Researcher: The target is a DinB family protein from Aureivirga, with this sequence: MHKSHILSTQEYAPFYESYFQLNQENNIIQAMLNSEKELISMLLSISEEDFNYAYEQGKWTIKELMQHIIDNERVFGYRAMRFSRNDFTELPDYNEKETIPYSNANNRTKKEIIDEFIAVRKSSIALFSSFSKEMLLKKGIASKNYISVRALGYLISGHQRHHQNILKERYLELL

The starting binder is a nanobody: QVQLQESGGGLVQPGGSLRLSCAASGTIDRLVMMGWYRQAPGKERELVASIMYLGFIEYAESVEGRFTISRDNVKNTLYLQMNSLKPEDTAMYYCRDFYNESWGQGTQVTVSS

A model of the two together, with the target as the first chain:
Amino acid sequence: MHKSHILSTQEYAPFYESYFQLNQENNIIQAMLNSEKELISMLLSISEEDFNYAYEQGKWTIKELMQHIIDNERVFGYRAMRFSRNDFTELPDYNEKETIPYSNANNRTKKEIIDEFIAVRKSSIALFSSFSKEMLLKKGIASKNYISVRALGYLISGHQRHHQNILKERYLELL
Amino acid sequence: QVQLQESGGGLVQPGGSLRLSCAASGTIDRLVMMGWYRQAPGKERELVASIMYLGFIEYAESVEGRFTISRDNVKNTLYLQMNSLKPEDTAMYYCRDFYNESWGQGTQVTVSS
Repeated sequence: MHKSHILSTQEYAPFYESYFQLNQENNIIQAMLNSEKELISMLLSISEEDFNYAYEQGKWTIKELMQHIIDNERVFGYRAMRFSRNDFTELPDYNEKETIPYSNANNRTKKEIIDEFIAVRKSSIALFSSFSKEMLLKKGIASKNYISVRALGYLISGHQRHHQNILKERYLELL
Repeated sequence: QVQLQESGGGLVQPGGSLRLSCAASGTIDRLVMMGWYRQAPGKERELVASIMYLGFIEYAESVEGRFTISRDNVKNTLYLQMNSLKPEDTAMYYCRDFYNESWGQGTQVTVSS
């Protein structure tokens, strides 16, 4: 086993497994810091004009892809906040396909989008740094899937890395 | 609008050292990632070293172990300490602010016996 798998399979629905395998870190905060550096470095190599690029008609622009990453991080943080406080109300899905067209992402600058990402990641780090070991093990149901607070923490970096790979392999290769 | 001003270049013998500085001024909200590029005559501009606000540093293979990038966040100044200089390091050296997409005017480094 070359990757650390701190999470028990009882802490998350199997749907999430591939995201967790994208993390190499044994620490939620370190995974957030390392993934932040990876993405910022990649984004800063992309020109303002190329941020409007989509690799195929009907696919997201880079701006929209970034907004999706940012929006999901907020959702994962919200779920973690509630479950950590013993609020185990089953939380709904949100329809990202319906929300991104209303995000105004394509009318924003590269700097504005990078600034939002930095701000949201700083918030996520502060939130997860505040959790005790007991809080990290608490579990709830969101989007009909069982998940622990600490799994949500690793999902922030894992979900980003999934889309970061798409950005590298499909967007940047064709630029 | 961020302006970048390099200094510290000059003529030096092989094996010598120089310290380049790049002062950032103007309307600065933040400095996320900065770096040093160089361009030798007849060659393309190449990245030498970069530093990110989270402390991540990268070097070109040709300079690793000899050059050290650093920054002073109070003075908004980027540095490049260049040791064990070689004739191959002769180039115009440019400061780059990746986030604000600014270039300096360059400072010449000449390594000649």

Where does it sit?

Modeller: On a helical surface where the target's hydrophobic Ile40, Leu44 and Ile118 lie among its charged Glu36, Lys37, Lys110, Lys111 and Asp115. All structures and outcomes here are computed, not measured. Numbering is sequential along each chain, with no antibody scheme. Each variant is made from, and compared with, the best design so far, called the template.

Researcher: The binder's Tyr53, in CDR2, hydrogen-bonds to target Glu36 and rests against Ile118, while its CDR3 Glu101 pairs with target Lys110. Does Y53L+E101M make the association less stable?

Modeller: Yes, it is predicted to be far less stable. No reliable pose emerges. Neither replacement can make the old polar contact, but either mutation could be responsible.

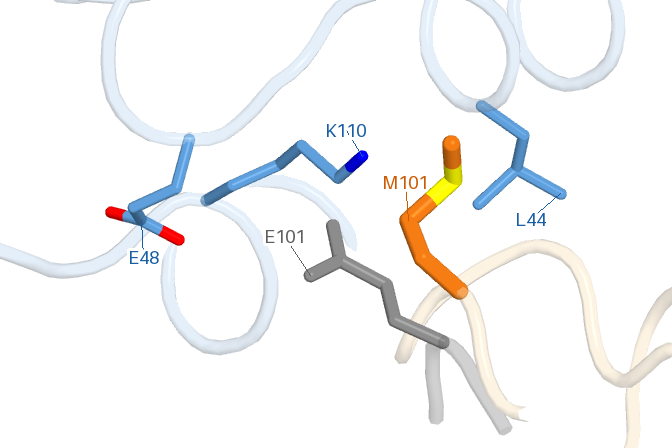
E101M overlaid on the template's pose, with the old side chain gray, the new one orange, and target Leu44, Glu48 and Lys110 blue. Throughout, dashed lines are the polar contacts of just the one model drawn; a bond that most other predictions lack is treated as absent in the text.

Researcher: In CDR1, Arg30 forms a salt bridge with target Asp115. What does R30I do to binding?

Modeller: Predicted binding is greatly reduced. The binder cannot be placed with confidence, plausibly because isoleucine offers the aspartate no positive charge.

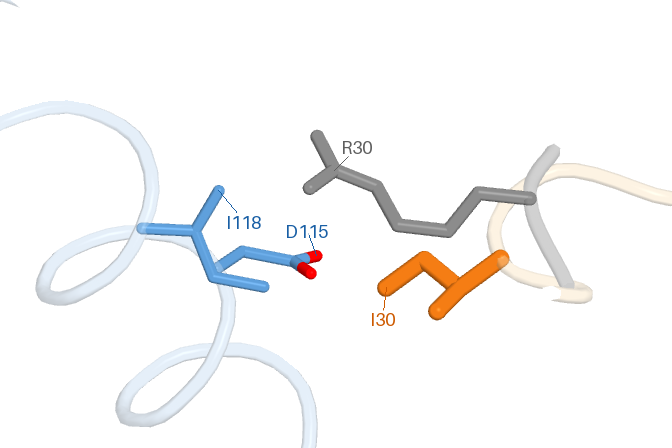
R30I overlaid on the template's pose, with target Asp115 and Ile118.

Researcher: Leu54 in CDR2 only grazes target Leu33 and Glu36. If we make L54F, do we lose affinity?

Modeller: No, predicted affinity is about the same, and the template stays. The ring lies against target Leu33, Glu36 and Lys37, and binder Met52 reaches target Ser41, but binder Tyr99 loses its packing against target Asp115. These changes may cancel.

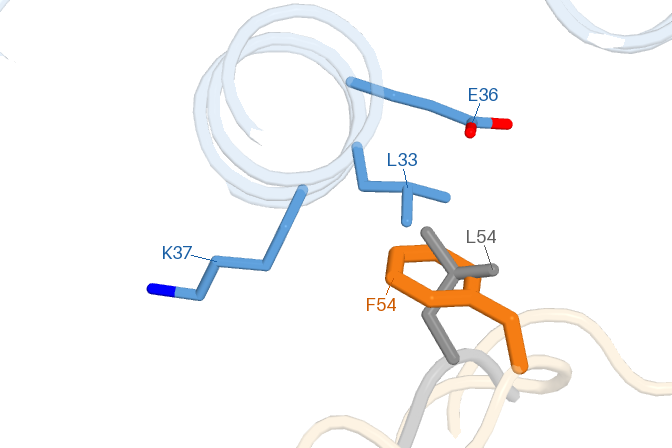
L54F with target Leu33, Glu36 and Lys37.

Researcher: Along CDR2 from that lightly engaged Leu54, Glu58 pairs with target Lys37. Is L54N+E58D tolerated without loss of affinity?

Modeller: Yes, predicted affinity even improves, and this becomes the template. Asn54 hydrogen-bonds to target Glu36, and Asp58 keeps the salt bridge. Binder Tyr53 and Phe56 gain packing against target Glu36 and Asn34, respectively. The shorter acid may draw the loop closer, though neither mutation can be credited alone.

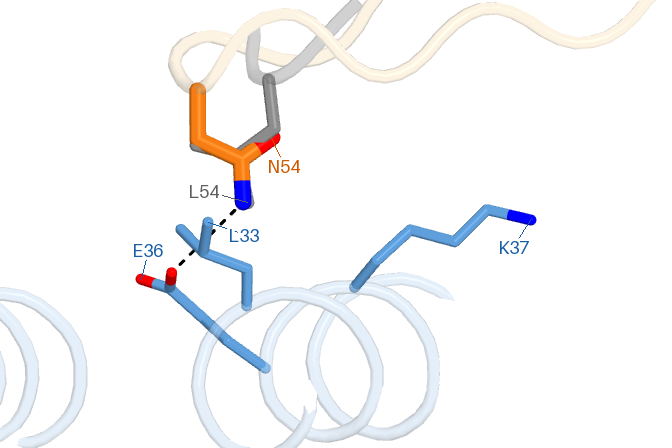
L54N with target Leu33, Glu36 and Lys37.

Researcher: Binder Arg30 lies against target Asp115 and pairs with it, and CDR3 Asn100 hydrogen-bonds to target Lys111. Does R30L+N100R destabilise the association?

Modeller: Yes, the modelled association is much less stable. Neither new residue holds a steady target contact, although binder Tyr99 gains one with target Ile114. Losing the salt bridge and bringing arginine near a lysine could both contribute.

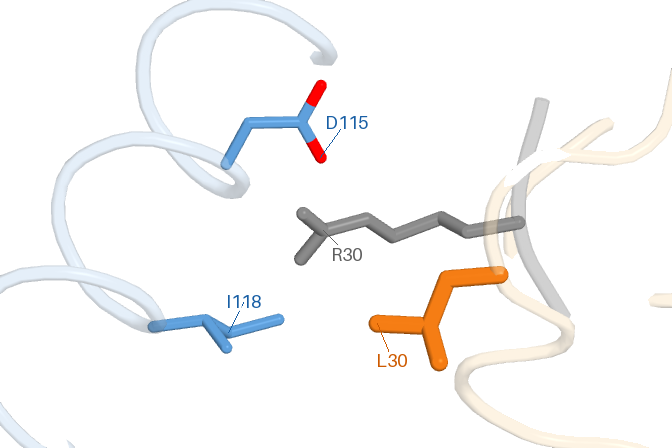
R30L with target Asp115 and Ile118.

Researcher: Tyr99 in CDR3 sits against target Leu44 and Lys111 and hydrogen-bonds to Asp115. Summarise the consequence of Y99K.

Modeller: Sharply reduced predicted binding, with no dependable pose. Lysine could in principle pair with the aspartate, but probably cannot replace the ring's broad packing surface.

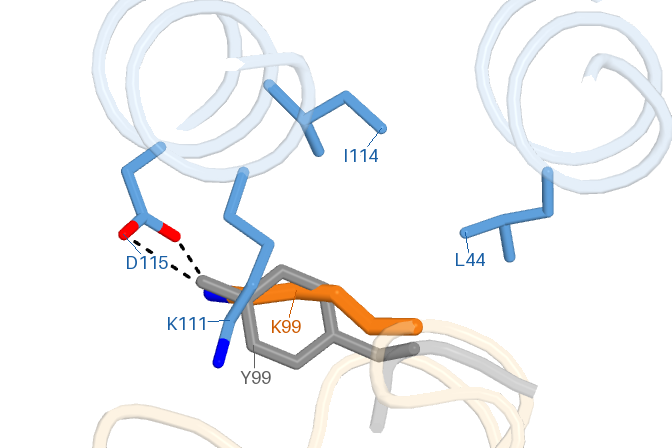
Y99K with target Leu44, Lys111, Ile114 and Asp115.

Researcher: Binder Asn54 hydrogen-bonds to target Glu36. Do we lose affinity with N54R?

Modeller: Yes, computed affinity falls steeply. The placement is uncertain, but a long, positive side chain may be poorly suited to a spot near target Lys37, despite the neighbouring glutamate.

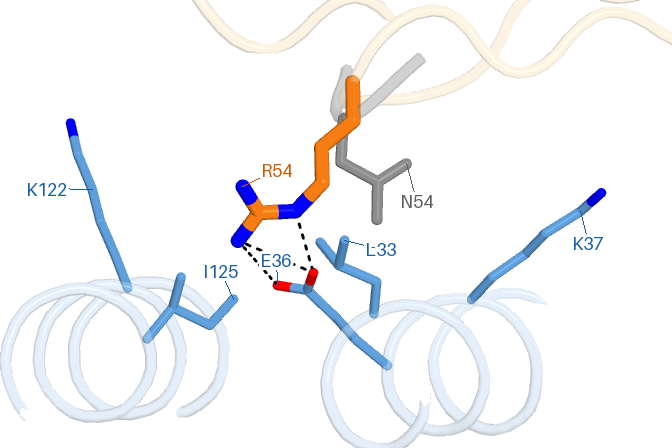
N54R with target Leu33, Glu36, Lys37 and Lys122.

Researcher: CDR2 Met52 contacts target Lys37 and Ile40, and CDR3 Phe98 contacts target Leu44. Is M52Y+F98W tolerated?

Modeller: Yes, and predicted affinity rises, so both mutations join the template. Tyr52 keeps the old contacts and adds packing and a hydrogen bond with target Glu36, while Trp98 stays on Leu44. Binder Tyr99 gains target Ile114, and binder Asn54 loses its bond to Glu36. Larger aromatics may fill the interface better, but their separate contributions are unknown.

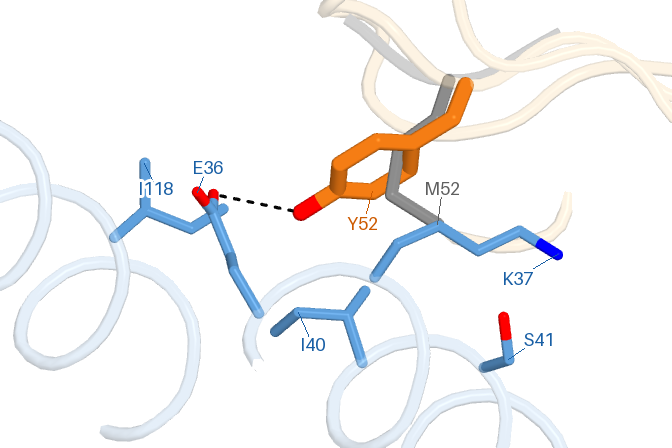
M52Y with target Glu36, Lys37 and Ile40.

Researcher: Phe56 in CDR2 lies across target Leu33, Asn34 and Lys37. Does F56Y make the complex less stable?

Modeller: No, predicted stability is about the same, and the template keeps phenylalanine. Tyrosine retains the packing and adds hydrogen bonds to target Gln30 and Asn34. These may merely replace bonds to water.

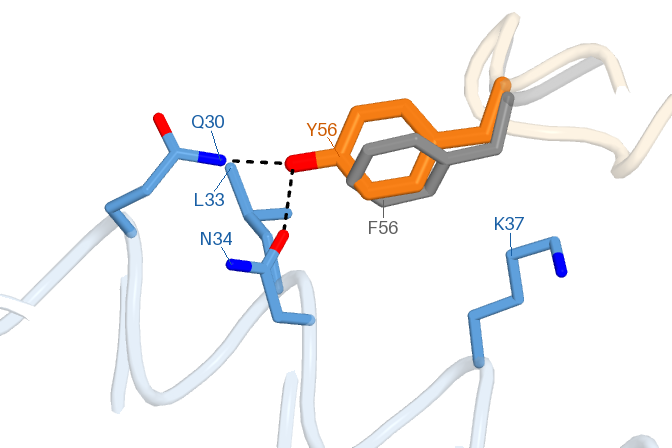
F56Y with target Gln30, Leu33, Asn34 and Lys37.

Researcher: CDR1 Met33 now touches target Lys37. Binder Tyr52 hydrogen-bonds to target Glu36 and packs against it, Lys37 and Ile40. How does M33E+Y52M affect binding?

Modeller: Predicted binding is much weaker. Glu33 pairs with target Lys37 and hydrogen-bonds to Ser41, and binder Asn54 regains its bond to target Glu36. However, Met52 keeps only target Lys37 and Ile40, and binder Arg30 comes near the target's similarly charged Lys122. The new bonds may not repay the cost of partly burying an acid and removing the ring.

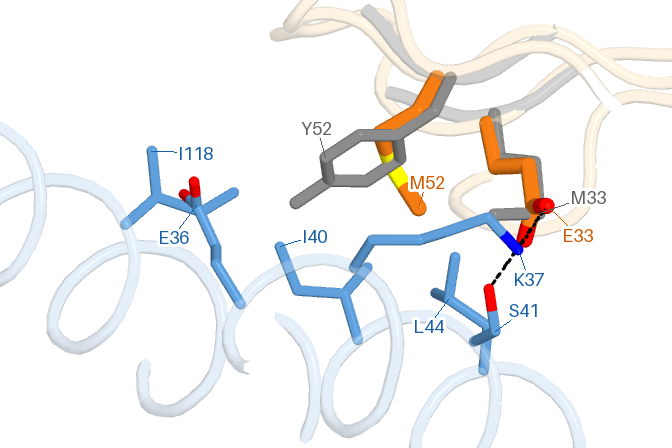
M33E+Y52M with target Glu36, Lys37, Ile40 and Ser41.

Researcher: Binder Asn54 now just brushes target Leu33 and Glu36, while binder Asp58 pairs with target Lys37. If we make N54F+D58W, does affinity drop?

Modeller: Yes, predicted affinity drops a long way, and no clear pose remains. Phenylalanine at 54 is tolerated in the starting design, so the lost salt bridge or tryptophan's bulk is the likelier cause.

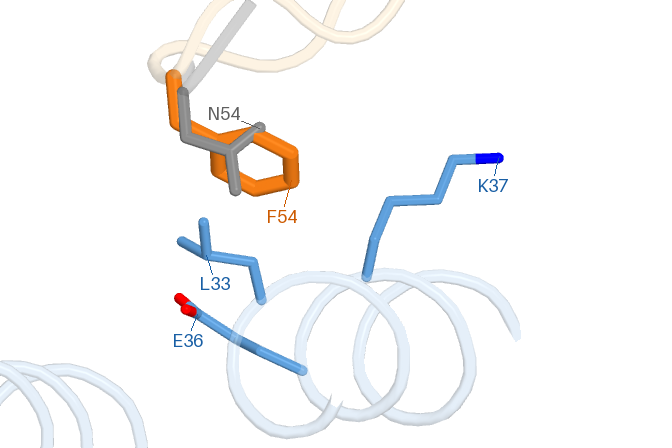
N54F overlaid on the template's pose, with target Leu33, Glu36 and Lys37.

Researcher: Binder Met33 and Phe56 both touch target Lys37, and the ring also covers target Leu33 and Asn34. Is M33N+F56V tolerated?

Modeller: No, a large loss of affinity is predicted, with the binding geometry unresolved. Both side chains shrink, which probably strips packing from around the lysine.

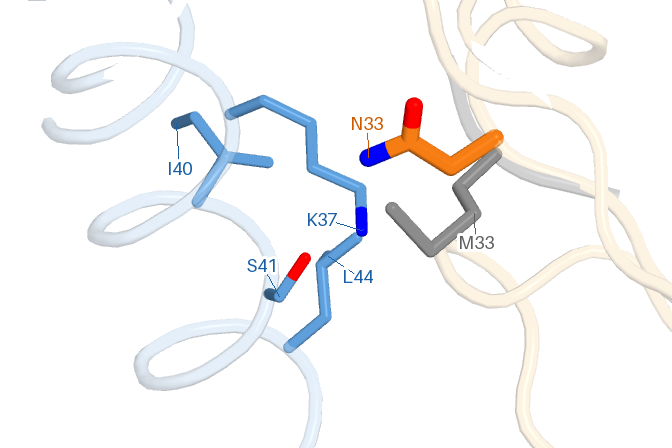
M33N overlaid on the template's pose, with target Lys37, Ile40, Ser41 and Leu44.

Researcher: R30V+F56R replaces the binder's partner for target Asp115 and that same ring over target Leu33, Asn34 and Lys37. Is the association less stable?

Modeller: Yes, far less stable in the prediction. There is no trustworthy pose to inspect, but valine cannot form the salt bridge, and the new arginine may repel target Lys37.

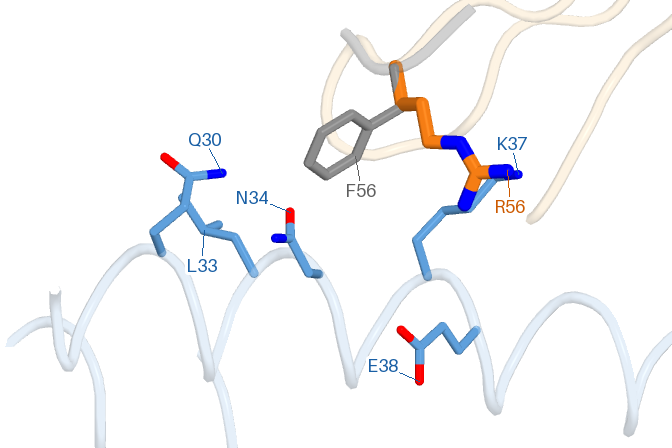
F56R overlaid on the template's pose, with target Leu33, Asn34 and Lys37.

Researcher: Binder Tyr52 spans target Glu36, Lys37 and Ile40. What is the binding consequence of Y52G?

Modeller: Greatly reduced predicted binding, without a settled pose. Glycine removes the ring and its hydroxyl, probably leaving a gap and perhaps loosening CDR2.

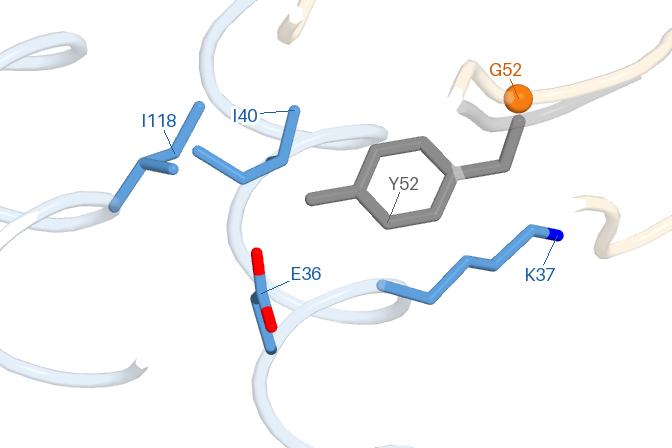
Y52G overlaid on the template's pose, with target Glu36, Lys37 and Ile40.

Researcher: Binder Asn54 skims target Leu33 and Glu36. Binder Tyr99 contacts target Leu44, Lys111, Ile114 and Asp115, hydrogen-bonding to the last. Do we lose affinity with N54Y+Y99G?

Modeller: Yes, expected affinity falls heavily, and the binder's position is unclear. Removing Tyr99 is a plausible cause, consistent with Y99K, although Tyr54 may contribute.

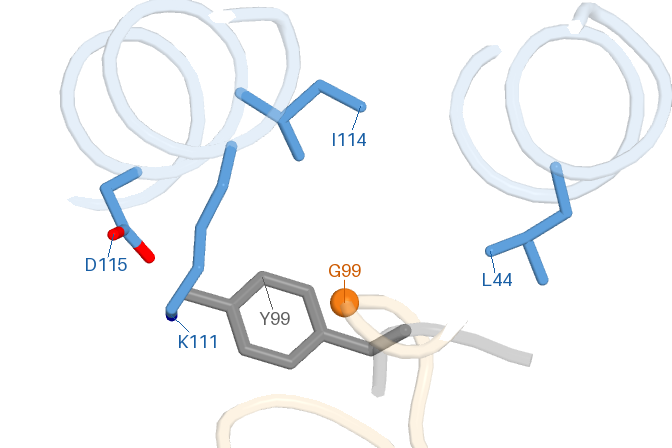
Y99G with target Leu44, Lys111, Ile114 and Asp115.

Researcher: Binder Tyr52 and Tyr53 both hydrogen-bond to target Glu36. The first also touches target Lys37 and Ile40, the second Ile118 and Lys122. Is Y52W+Y53N tolerated?

Modeller: No, predicted affinity is far lower, and no convincing pose appears. Tryptophan lacks the hydroxyl and may be too bulky, while asparagine may be too short to replace a ring.

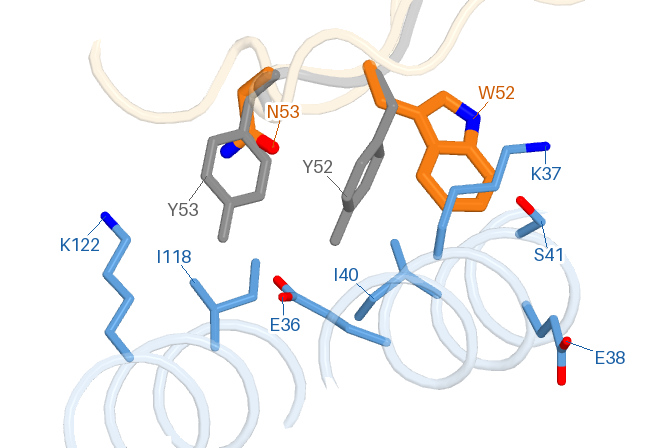
Y52W+Y53N overlaid on the template's pose, with target Glu36, Lys37, Ile40, Ile118 and Lys122.

Researcher: Binder Arg30 pairs with target Asp115, and binder Tyr52 sits against target Glu36, Lys37 and Ile40. Does R30Y+Y52R destabilise the complex?

Modeller: Yes, it is predicted to be much less stable. The new contacts cannot be read reliably. Tyr30 lacks the charge for the salt bridge, and Arg52 may fit poorly beside the target's lysine and isoleucine.

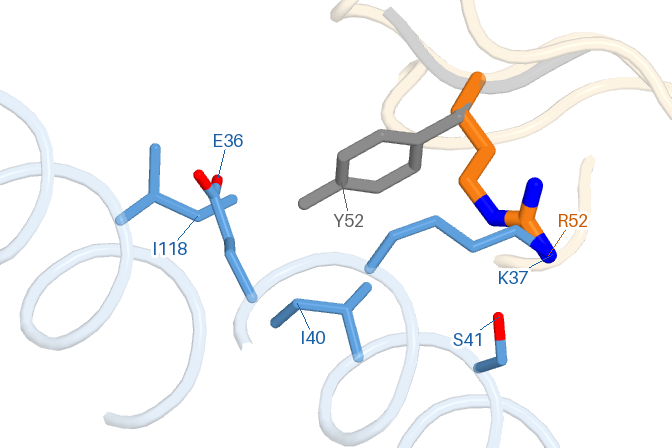
Y52R overlaid on the template's pose, with target Glu36, Lys37 and Ile40.

Researcher: Binder Asn54 makes only glancing contact with target Leu33 and Glu36. Summarise the effect of N54L.

Modeller: Enhanced predicted binding, making this the template. Leucine touches the same residues just as lightly, and binder Tyr53 loses its packing against target Lys122, so the contacts do not explain the gain. Asparagine may have little to offer once its hydrogen bond to Glu36 is gone.

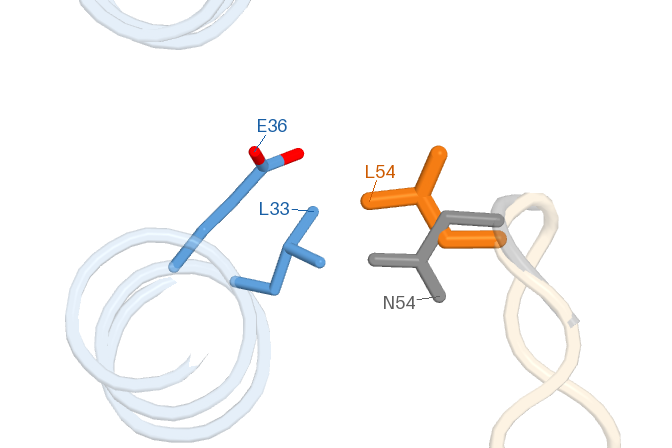
N54L with target Leu33 and Glu36.

Researcher: Which design is best overall?

Modeller: That last template: QVQLQESGGGLVQPGGSLRLSCAASGTIDRLVMMGWYRQAPGKERELVASIYYLGFIDYAESVEGRFTISRDNVKNTLYLQMNSLKPEDTAMYYCRDWYNESWGQGTQVTVSS

It carries M52Y+E58D+F98W, with position 54 back at its original leucine. Its predicted binding is far better than the starting design's, and its interface is modelled with confidence.

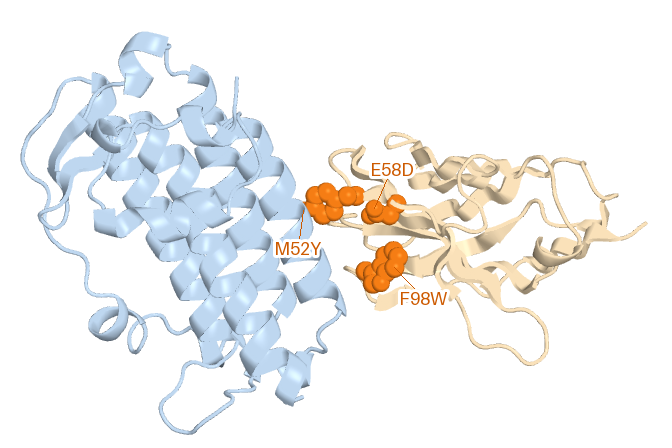
The final complex, with the target pale blue, the binder pale orange and the side chains of M52Y+E58D+F98W as orange spheres.

Researcher: What does this target want from a binder?

Modeller: The predictions favor aromatic packing flanked by matched charges. That means binder tyrosines at 52 and 53, bonding to target Glu36 and covering Ile40 and Ile118, and phenylalanine or tyrosine at 56, over target Leu33, Asn34 and Lys37. In CDR3, they favor Tyr99 spanning target Leu44 and Asp115, beside an aromatic at 98, where tryptophan's gain appears only together with Tyr52.

For charges, the best design pairs binder Arg30, Asp58 and Glu101 with target Asp115, Lys37 and Lys110, respectively. It also keeps binder Val32 on target Ile118 and binder Asn100 bonded to target Lys111. Single mutations support the binder's Arg30, Tyr52 and Tyr99 most directly, while the case for the others rests largely on paired mutations or contacts alone.

Binder position 54 accepts several neutral side chains, with leucine preferred to asparagine in the final setting. The predictions argue against arginine there, against shrinking the aromatics or removing the salt bridges, and against assuming that an extra hydrogen bond will strengthen binding.